Shaping an antibody against a recombinase zinc beta ribbon domain-containing protein

This site asks one antibody surface to meet several kinds of chemistry: acidic side chains on a helix, a tyrosine and leucines on strands, and loops that mix arginines and serines with nonpolar residues. The target is a recombinase zinc beta ribbon domain-containing protein from Micromonosporaceae, and the binder is an antibody Fv.

Target sequence: MGIMVTAQPRGSRSDPYFLRGLLYCGERRLVPVYSARSARYYACPNLRCRRLLVLAEEIEQLVWGRYVQLNADAADTVSRDRRRDALLTVLQGVRIGASLNDLDFSWRD

Starting design: VH: EVQLVESGGGLVQPGGSLRLSCAASGFTSSFSRSHWVRQAPGKGLEWVASIYLYNGSTYYADSVKGRFTISADTSKNTAYLQMNSLRAEDTAVYYCARTDSNLLAYWGQGTLVTVSS VL: DIQMTQSPSSLSASVGDRVTITCRASQRVHIYSLFAWYQQKPGKAPKLLIYSGGNLASGVPSRFSGSRSGTDFTLTISSLQPEDFATYYCQQFDLGGTYTFGQGTKVEIK

Every structure and binding outcome here is computed, and none is measured. Numbering runs sequentially along each chain rather than by an antibody scheme. Binder residues are labelled heavy-chain or light-chain, and unlabelled residues belong to the target. Each candidate is made from, and compared with, the working design, meaning the best so far.

1. Problem: Are heavy-chain N102Y and light-chain L95I predicted to weaken or strengthen binding? Solution: Neither; predicted binding is about steady. Heavy-chain Asn102 hydrogen-bonds to Tyr41 and rests against it, whereas the new tyrosine touches Tyr41 and Leu53 and bonds to the Leu55 backbone. Light-chain Ile95 stays against Tyr41 but leaves Leu53, trading backbone hydrogen bonds to Ser35 and Ser38 for one to Tyr41. The pose shifts, and heavy-chain Arg33 exchanges its bonds to Ser38 and Tyr41 for a salt bridge with Glu58. Gains and losses appear to cancel, and the starting design stays.

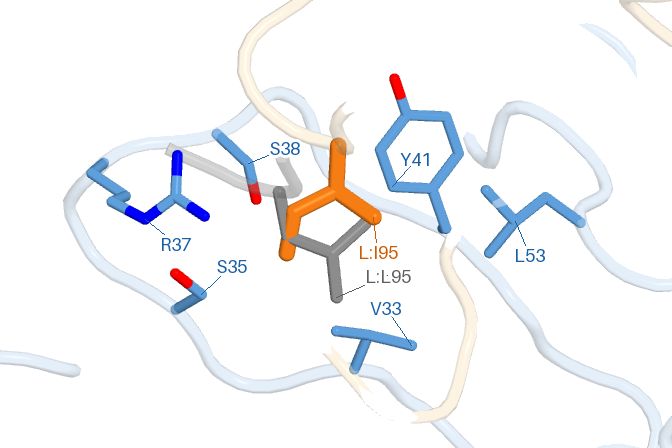
Light-chain L95I, with the old side chain gray, the new one orange, and target residues including Ser38, Tyr41 and Leu53 blue. These views use one predicted model apiece and draw its polar contacts as dashes; the text counts only contacts that most of the models share.

2. Problem: True or false: heavy-chain F31K and Y54N with light-chain N55Q would favor predicted binding. Solution: False; they are predicted to disfavor it strongly. In the working design, heavy-chain Phe31 lies against Glu57, Glu58 and Gln61, heavy-chain Tyr54 against Glu57, and light-chain Asn55 against Arg50. The candidate cannot be placed reliably, so its contacts are unknown. Lysine seems a natural partner for glutamates, but their carbon stems may be better served by aromatic rings.

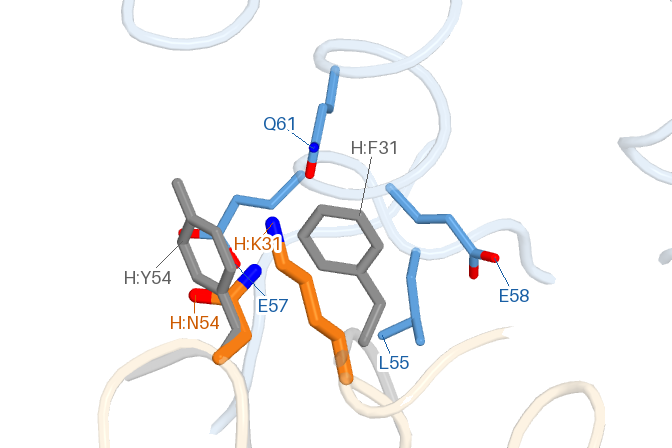
Heavy-chain F31K and Y54N, laid onto the earlier pose beside target Glu57, Glu58 and Gln61.

3. Problem: Say what heavy-chain N102L with light-chain G53R and L95V does to the modelled interaction. Solution: It loosens the modelled interaction greatly, leaving no dependable pose. Leucine cannot make the side-chain hydrogen bond that heavy-chain Asn102 can offer Tyr41, and valine has less reach than light-chain Leu95 toward Tyr41 and Leu53. Light-chain Gly53 bonds through its backbone to Arg48, so arginine there may bring crowding and charge repulsion. Any of these could contribute.

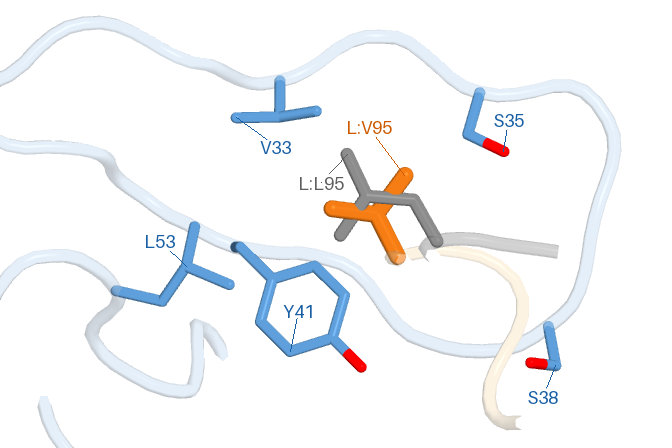
Light-chain L95V near target Ser35, Ser38, Tyr41 and Leu53.

4. Problem: Weaker or stronger: the binder with light-chain Y32N and G96S? Solution: Much weaker, by prediction, and its placement is uncertain. Light-chain Tyr32 covers a nonpolar patch of Val31, Val33, Ala43, Pro45, Leu47 and Leu52, while light-chain Gly96 only grazes Ser35, Arg37 and Ser38. A small, polar asparagine is a poor cover for that patch, making loss of the ring the likelier cause.

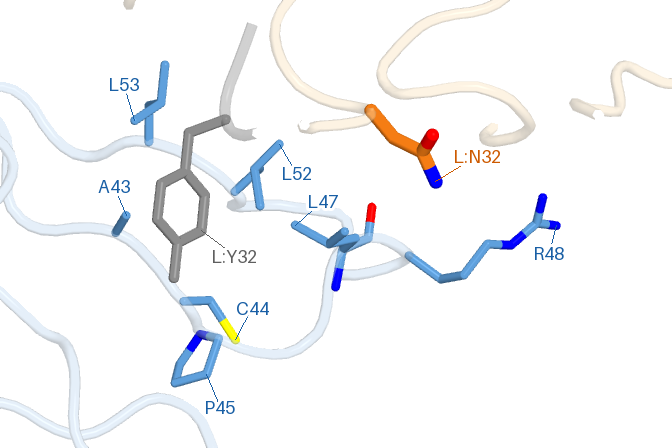
Light-chain Y32N, laid onto the earlier pose beside target Ala43, Pro45, Leu47 and Leu52.

5. Problem: Should heavy-chain F31D and R33I with light-chain G53L be avoided? Solution: Yes, predicted binding drops steeply, and no trustworthy pose emerges. Aspartate in place of heavy-chain Phe31 would set a negative charge beside Glu57 and Glu58, a plausible source of repulsion. The candidate also removes heavy-chain Arg33, which hydrogen-bonds to Ser38 and Tyr41, and adds bulk at light-chain position 53 near Arg48. Their separate effects cannot be told apart here.

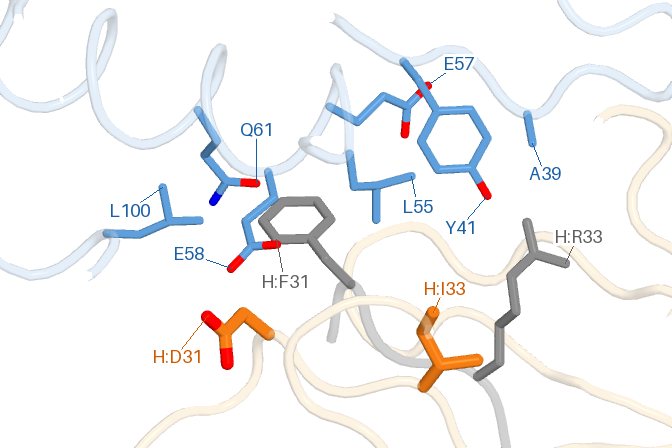
Heavy-chain F31D and R33I near target Tyr41, Glu57, Glu58 and Gln61.

6. Problem: Answer with up, down, or flat: how do heavy-chain S30K and light-chain G96S affect predicted binding? Solution: Up. Heavy-chain Ser30 has no consistent contact, whereas lysine just reaches Gln61. Light-chain Ser96 skims Arg37 and Ser38 much as glycine does, and heavy-chain Tyr59 loses its hydrogen bond to the Arg37 backbone. These contacts do not explain the gain, though a positive charge may suit the acidic helix. Tolerance of the serine further implicates light-chain Y32N in candidate 4. Both substitutions enter the working design.

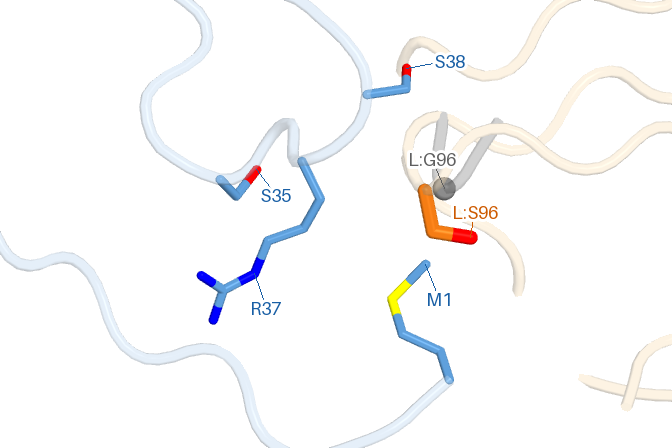
Light-chain G96S near target Ser35, Arg37 and Ser38.

7. Problem: Do light-chain Y51W and F93Y weaken or strengthen binding? Solution: They weaken predicted binding considerably. Light-chain Tyr51, a framework residue, leans on Arg50 and hydrogen-bonds to it, while light-chain Phe93 meets Tyr41. Both replacements remain aromatic, but one enlarges the ring system and the other adds a hydroxyl. With no reliable structure for the candidate, contacts cannot show which change matters.

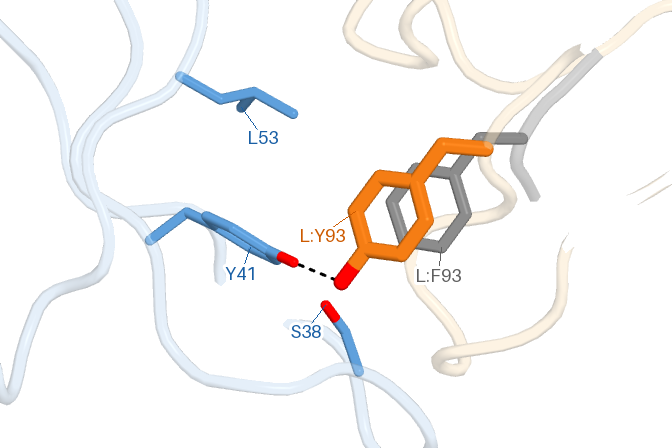
Light-chain F93Y near target Ser38, Tyr41 and Leu53.

8. Problem: True or false: heavy-chain K30R and R33S with light-chain Y51W would favor predicted binding. Solution: True. Heavy-chain Arg30 hydrogen-bonds to Gln61, which lysine only brushes. Light-chain Trp51 stays against Arg50 and bonds to its backbone. Heavy-chain Ser33 gives up the bonds to Ser38 and Tyr41, so these appear dispensable. Elsewhere, heavy-chain Phe31 and Tyr54 gain contact with target Leu55, and light-chain Asn55 bonds to the Arg48 backbone, while heavy-chain Tyr52 leaves Ala39 and light-chain Tyr32 leaves Leu52. Arginine's reach and tryptophan's broad face may both help, though neither is tested alone. All three substitutions are carried forward.

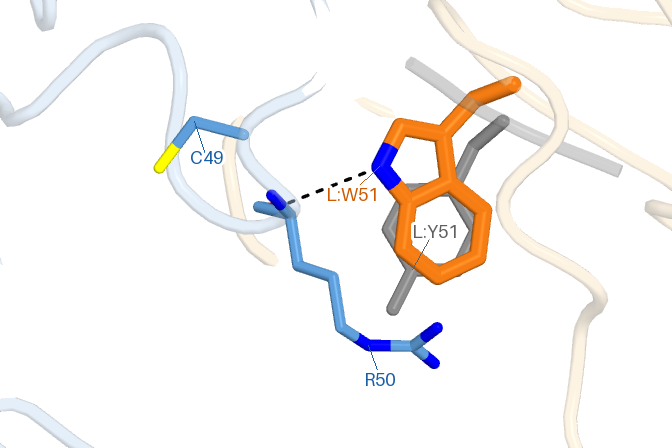
Light-chain Y51W beside target Cys49 and Arg50.

9. Problem: Say what heavy-chain S29T with light-chain I31L does to the interaction. Solution: It is predicted to loosen the interaction markedly. Heavy-chain Thr29 grazes Glu58 just as serine does, and light-chain Leu31 rests on Leu47 just as isoleucine does. Both substitutions alter branching next to the backbone, which might affect loop shape, but the contacts leave the loss unexplained.

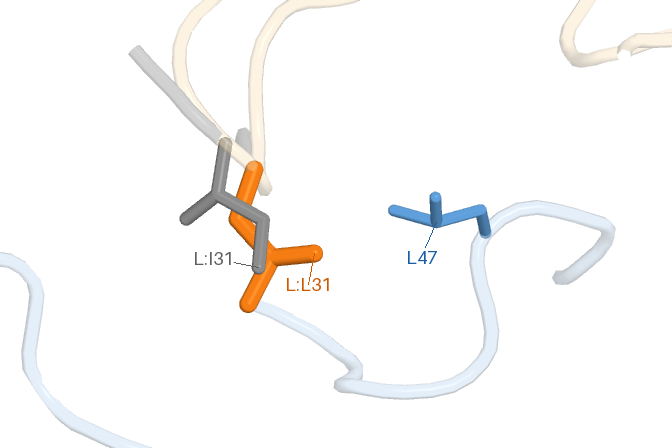
Light-chain I31L beside target Leu47.

10. Problem: Weaker or stronger: the binder with light-chain H30Q, Y32H and S96H? Solution: Far weaker in the prediction. Light-chain Gln30 loses histidine's hydrogen bond to Ser35 and only brushes Leu47. Light-chain His32 makes no lasting contact, where tyrosine covers Val31, Val33, Ala43 and Leu47. The pose shifts, parting light-chain Trp51 from Arg50 and light-chain Leu34 from Leu52. New hydrogen bonds, including those from the light-chain His96 backbone to Arg37 and from heavy-chain Tyr52 to Tyr41, apparently cannot repay the lost packing.

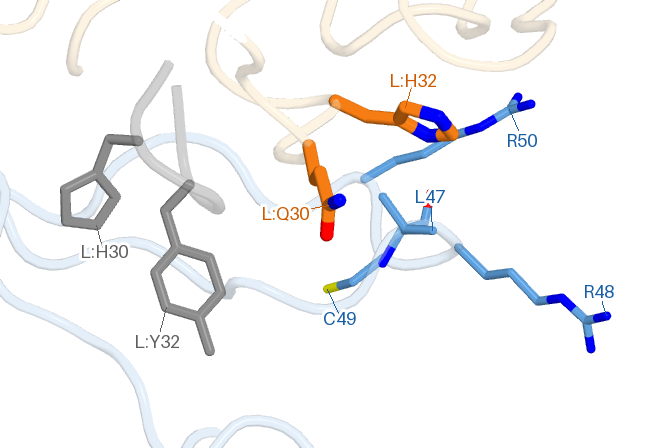
Light-chain Y32H and H30Q near target Leu47, Arg48 and Arg50, with the old binder laid onto the new pose.

11. Problem: Should heavy-chain D100L with light-chain F93Y be avoided? Solution: Yes, predicted binding drops. Heavy-chain position 100 has no stable target contact as either residue. Light-chain Phe93 now sits against both Tyr41 and Leu53; tyrosine keeps the Tyr41 contact and adds a hydrogen bond there, but loses Leu53. The hydroxyl may be a poor trade for nonpolar contact, although an indirect effect of the heavy-chain substitution remains possible.

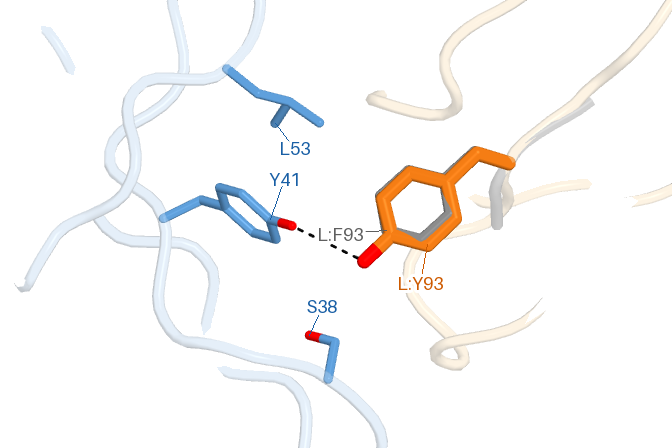
Light-chain F93Y with target Ser38, Tyr41 and Leu53.

12. Problem: Answer with up, down, or flat: how do heavy-chain F31N and light-chain I31Y affect predicted binding? Solution: Sharply down, with no credible pose to inspect. Heavy-chain Phe31 spans Leu55, Glu57, Glu58 and Gln61, a surface that asparagine is probably too small and polar to cover. Tyrosine may also be too bulky where light-chain Ile31 meets Leu47.

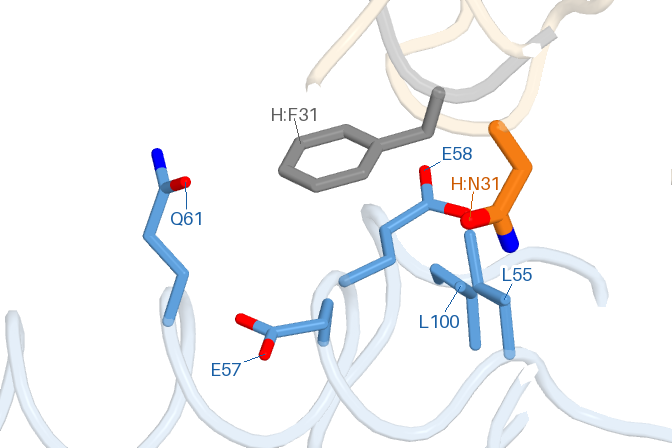
Heavy-chain F31N, laid onto the earlier pose beside target Leu55, Glu57, Glu58 and Gln61.

13. Problem: Do light-chain F93Y and S96G weaken or strengthen binding? Solution: They greatly weaken computed binding. Light-chain Tyr93 hydrogen-bonds to Tyr41 but loses phenylalanine's packing against both Tyr41 and Leu53. Light-chain Gly96 only skims Arg37, and light-chain Tyr32 regains Leu52. Light-chain F93Y has now accompanied a loss with different partners, suggesting that its hydroxyl is unwelcome, though undoing the serine from candidate 6 may add to the cost.

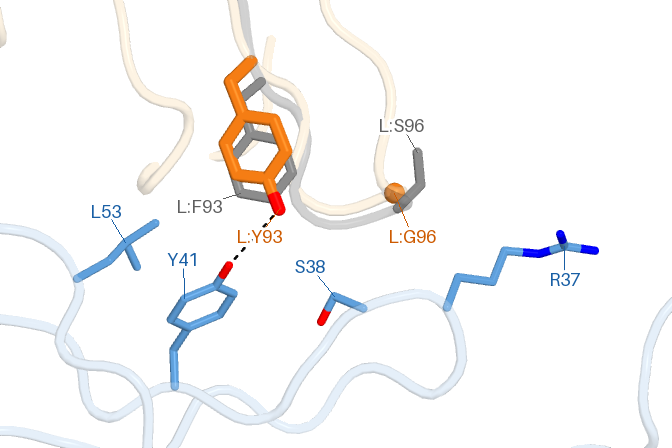
Light-chain F93Y and S96G near target Arg37, Ser38, Tyr41 and Leu53.

14. Problem: True or false: heavy-chain F31P and Y52V with light-chain G97R would favor predicted binding. Solution: False; they are expected to disfavor it heavily. Heavy-chain Pro31 keeps only a faint touch on Glu58 in place of phenylalanine's broad contact. Heavy-chain Val52 grazes Leu55, where tyrosine grazes Ser38 and Tyr41. Light-chain Arg97, replacing a glycine that skims Ser38, reaches Ala39 and hydrogen-bonds to Tyr41. Meanwhile heavy-chain Asn102 leaves Tyr41 for the Leu53 backbone, and heavy-chain Arg30 trades its Gln61 bond for contact with Leu62. Loss of the phenylalanine ring is again a plausible contributor.

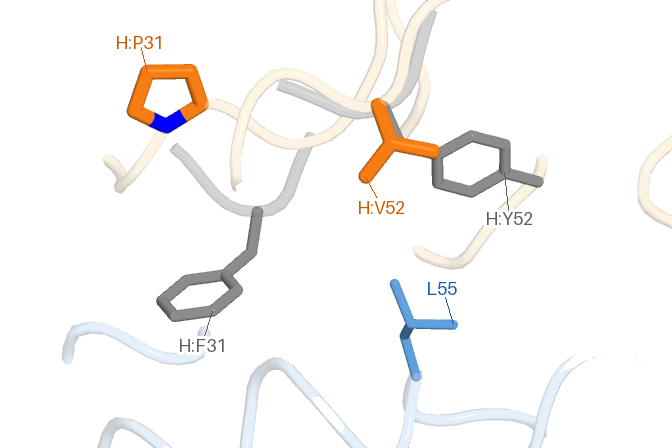
Heavy-chain F31P and Y52V near target Leu55, with the old binder laid onto the new pose.

15. Problem: Say what light-chain I31F, Y32G and G53N do to the interaction. Solution: They loosen the predicted interaction severely, and the pose is unresolved. Glycine removes the light-chain Tyr32 ring from Val31, Val33, Ala43 and Leu47, and a new ring replacing light-chain Ile31, beside Leu47, evidently does not rescue the candidate. Light-chain Gly53 no longer has a steady contact in the working design, so any cost there might come from crowding or backbone strain.

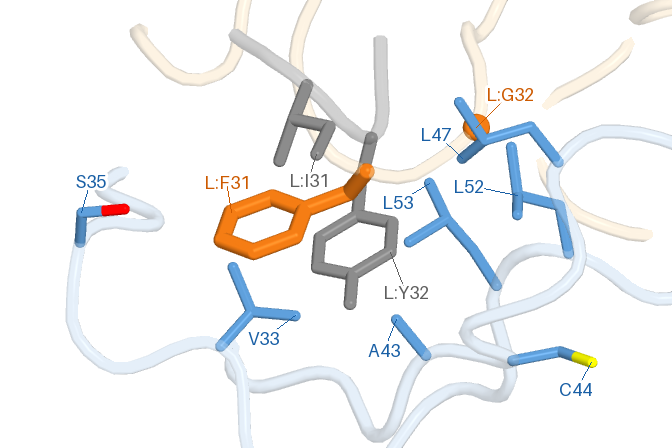
Light-chain I31F and Y32G, laid onto the earlier pose beside target Val33, Ala43 and Leu47.

The best design overall is candidate 8, carrying heavy-chain S30R and R33S and light-chain Y51W and G96S relative to the start. It is predicted to bind far better than the starting design, with moderate confidence in the modelled interface.

Final design: VH: EVQLVESGGGLVQPGGSLRLSCAASGFTSRFSSSHWVRQAPGKGLEWVASIYLYNGSTYYADSVKGRFTISADTSKNTAYLQMNSLRAEDTAVYYCARTDSNLLAYWGQGTLVTVSS VL: DIQMTQSPSSLSASVGDRVTITCRASQRVHIYSLFAWYQQKPGKAPKLLIWSGGNLASGVPSRFSGSRSGTDFTLTISSLQPEDFATYYCQQFDLSGTYTFGQGTKVEIK

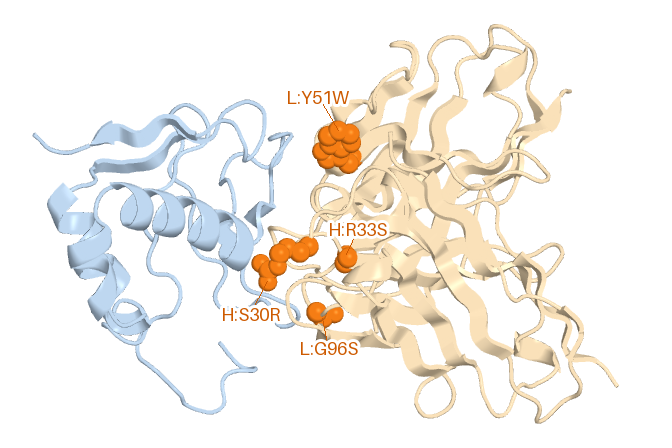
The final complex, with the target pale blue, the binder pale orange, and side chains that differ from the start as orange spheres.

For this target, the predictions favor aromatic and nonpolar cover across the site. Heavy-chain Phe31 and Tyr54 lie over target Leu55 and the acidic helix, while light-chain Tyr32 and Ile31 cover the patch around target Leu47. Light-chain Phe93 and Leu95 meet target Tyr41 and Leu53, with light-chain Leu34 against Leu52 and Leu53. Heavy-chain position 102 seems to suit a side chain that can both pack and hydrogen-bond, as asparagine or tyrosine can.

Around that core, the predictions favor arginine at heavy-chain 30 to reach Gln61, tryptophan at light-chain 51 against Arg50, and small serines at heavy-chain 33 and light-chain 96. They disfavor candidates that strip the ring from heavy-chain 31, shrink light-chain Tyr32, add a hydroxyl to light-chain Phe93, or replace light-chain Ile31 or Gly53. Every substitution is tested alongside others, so each preference is an inference. Taken together, the predictions favor adding hydrogen bonds at the edges while keeping the aromatic packing intact.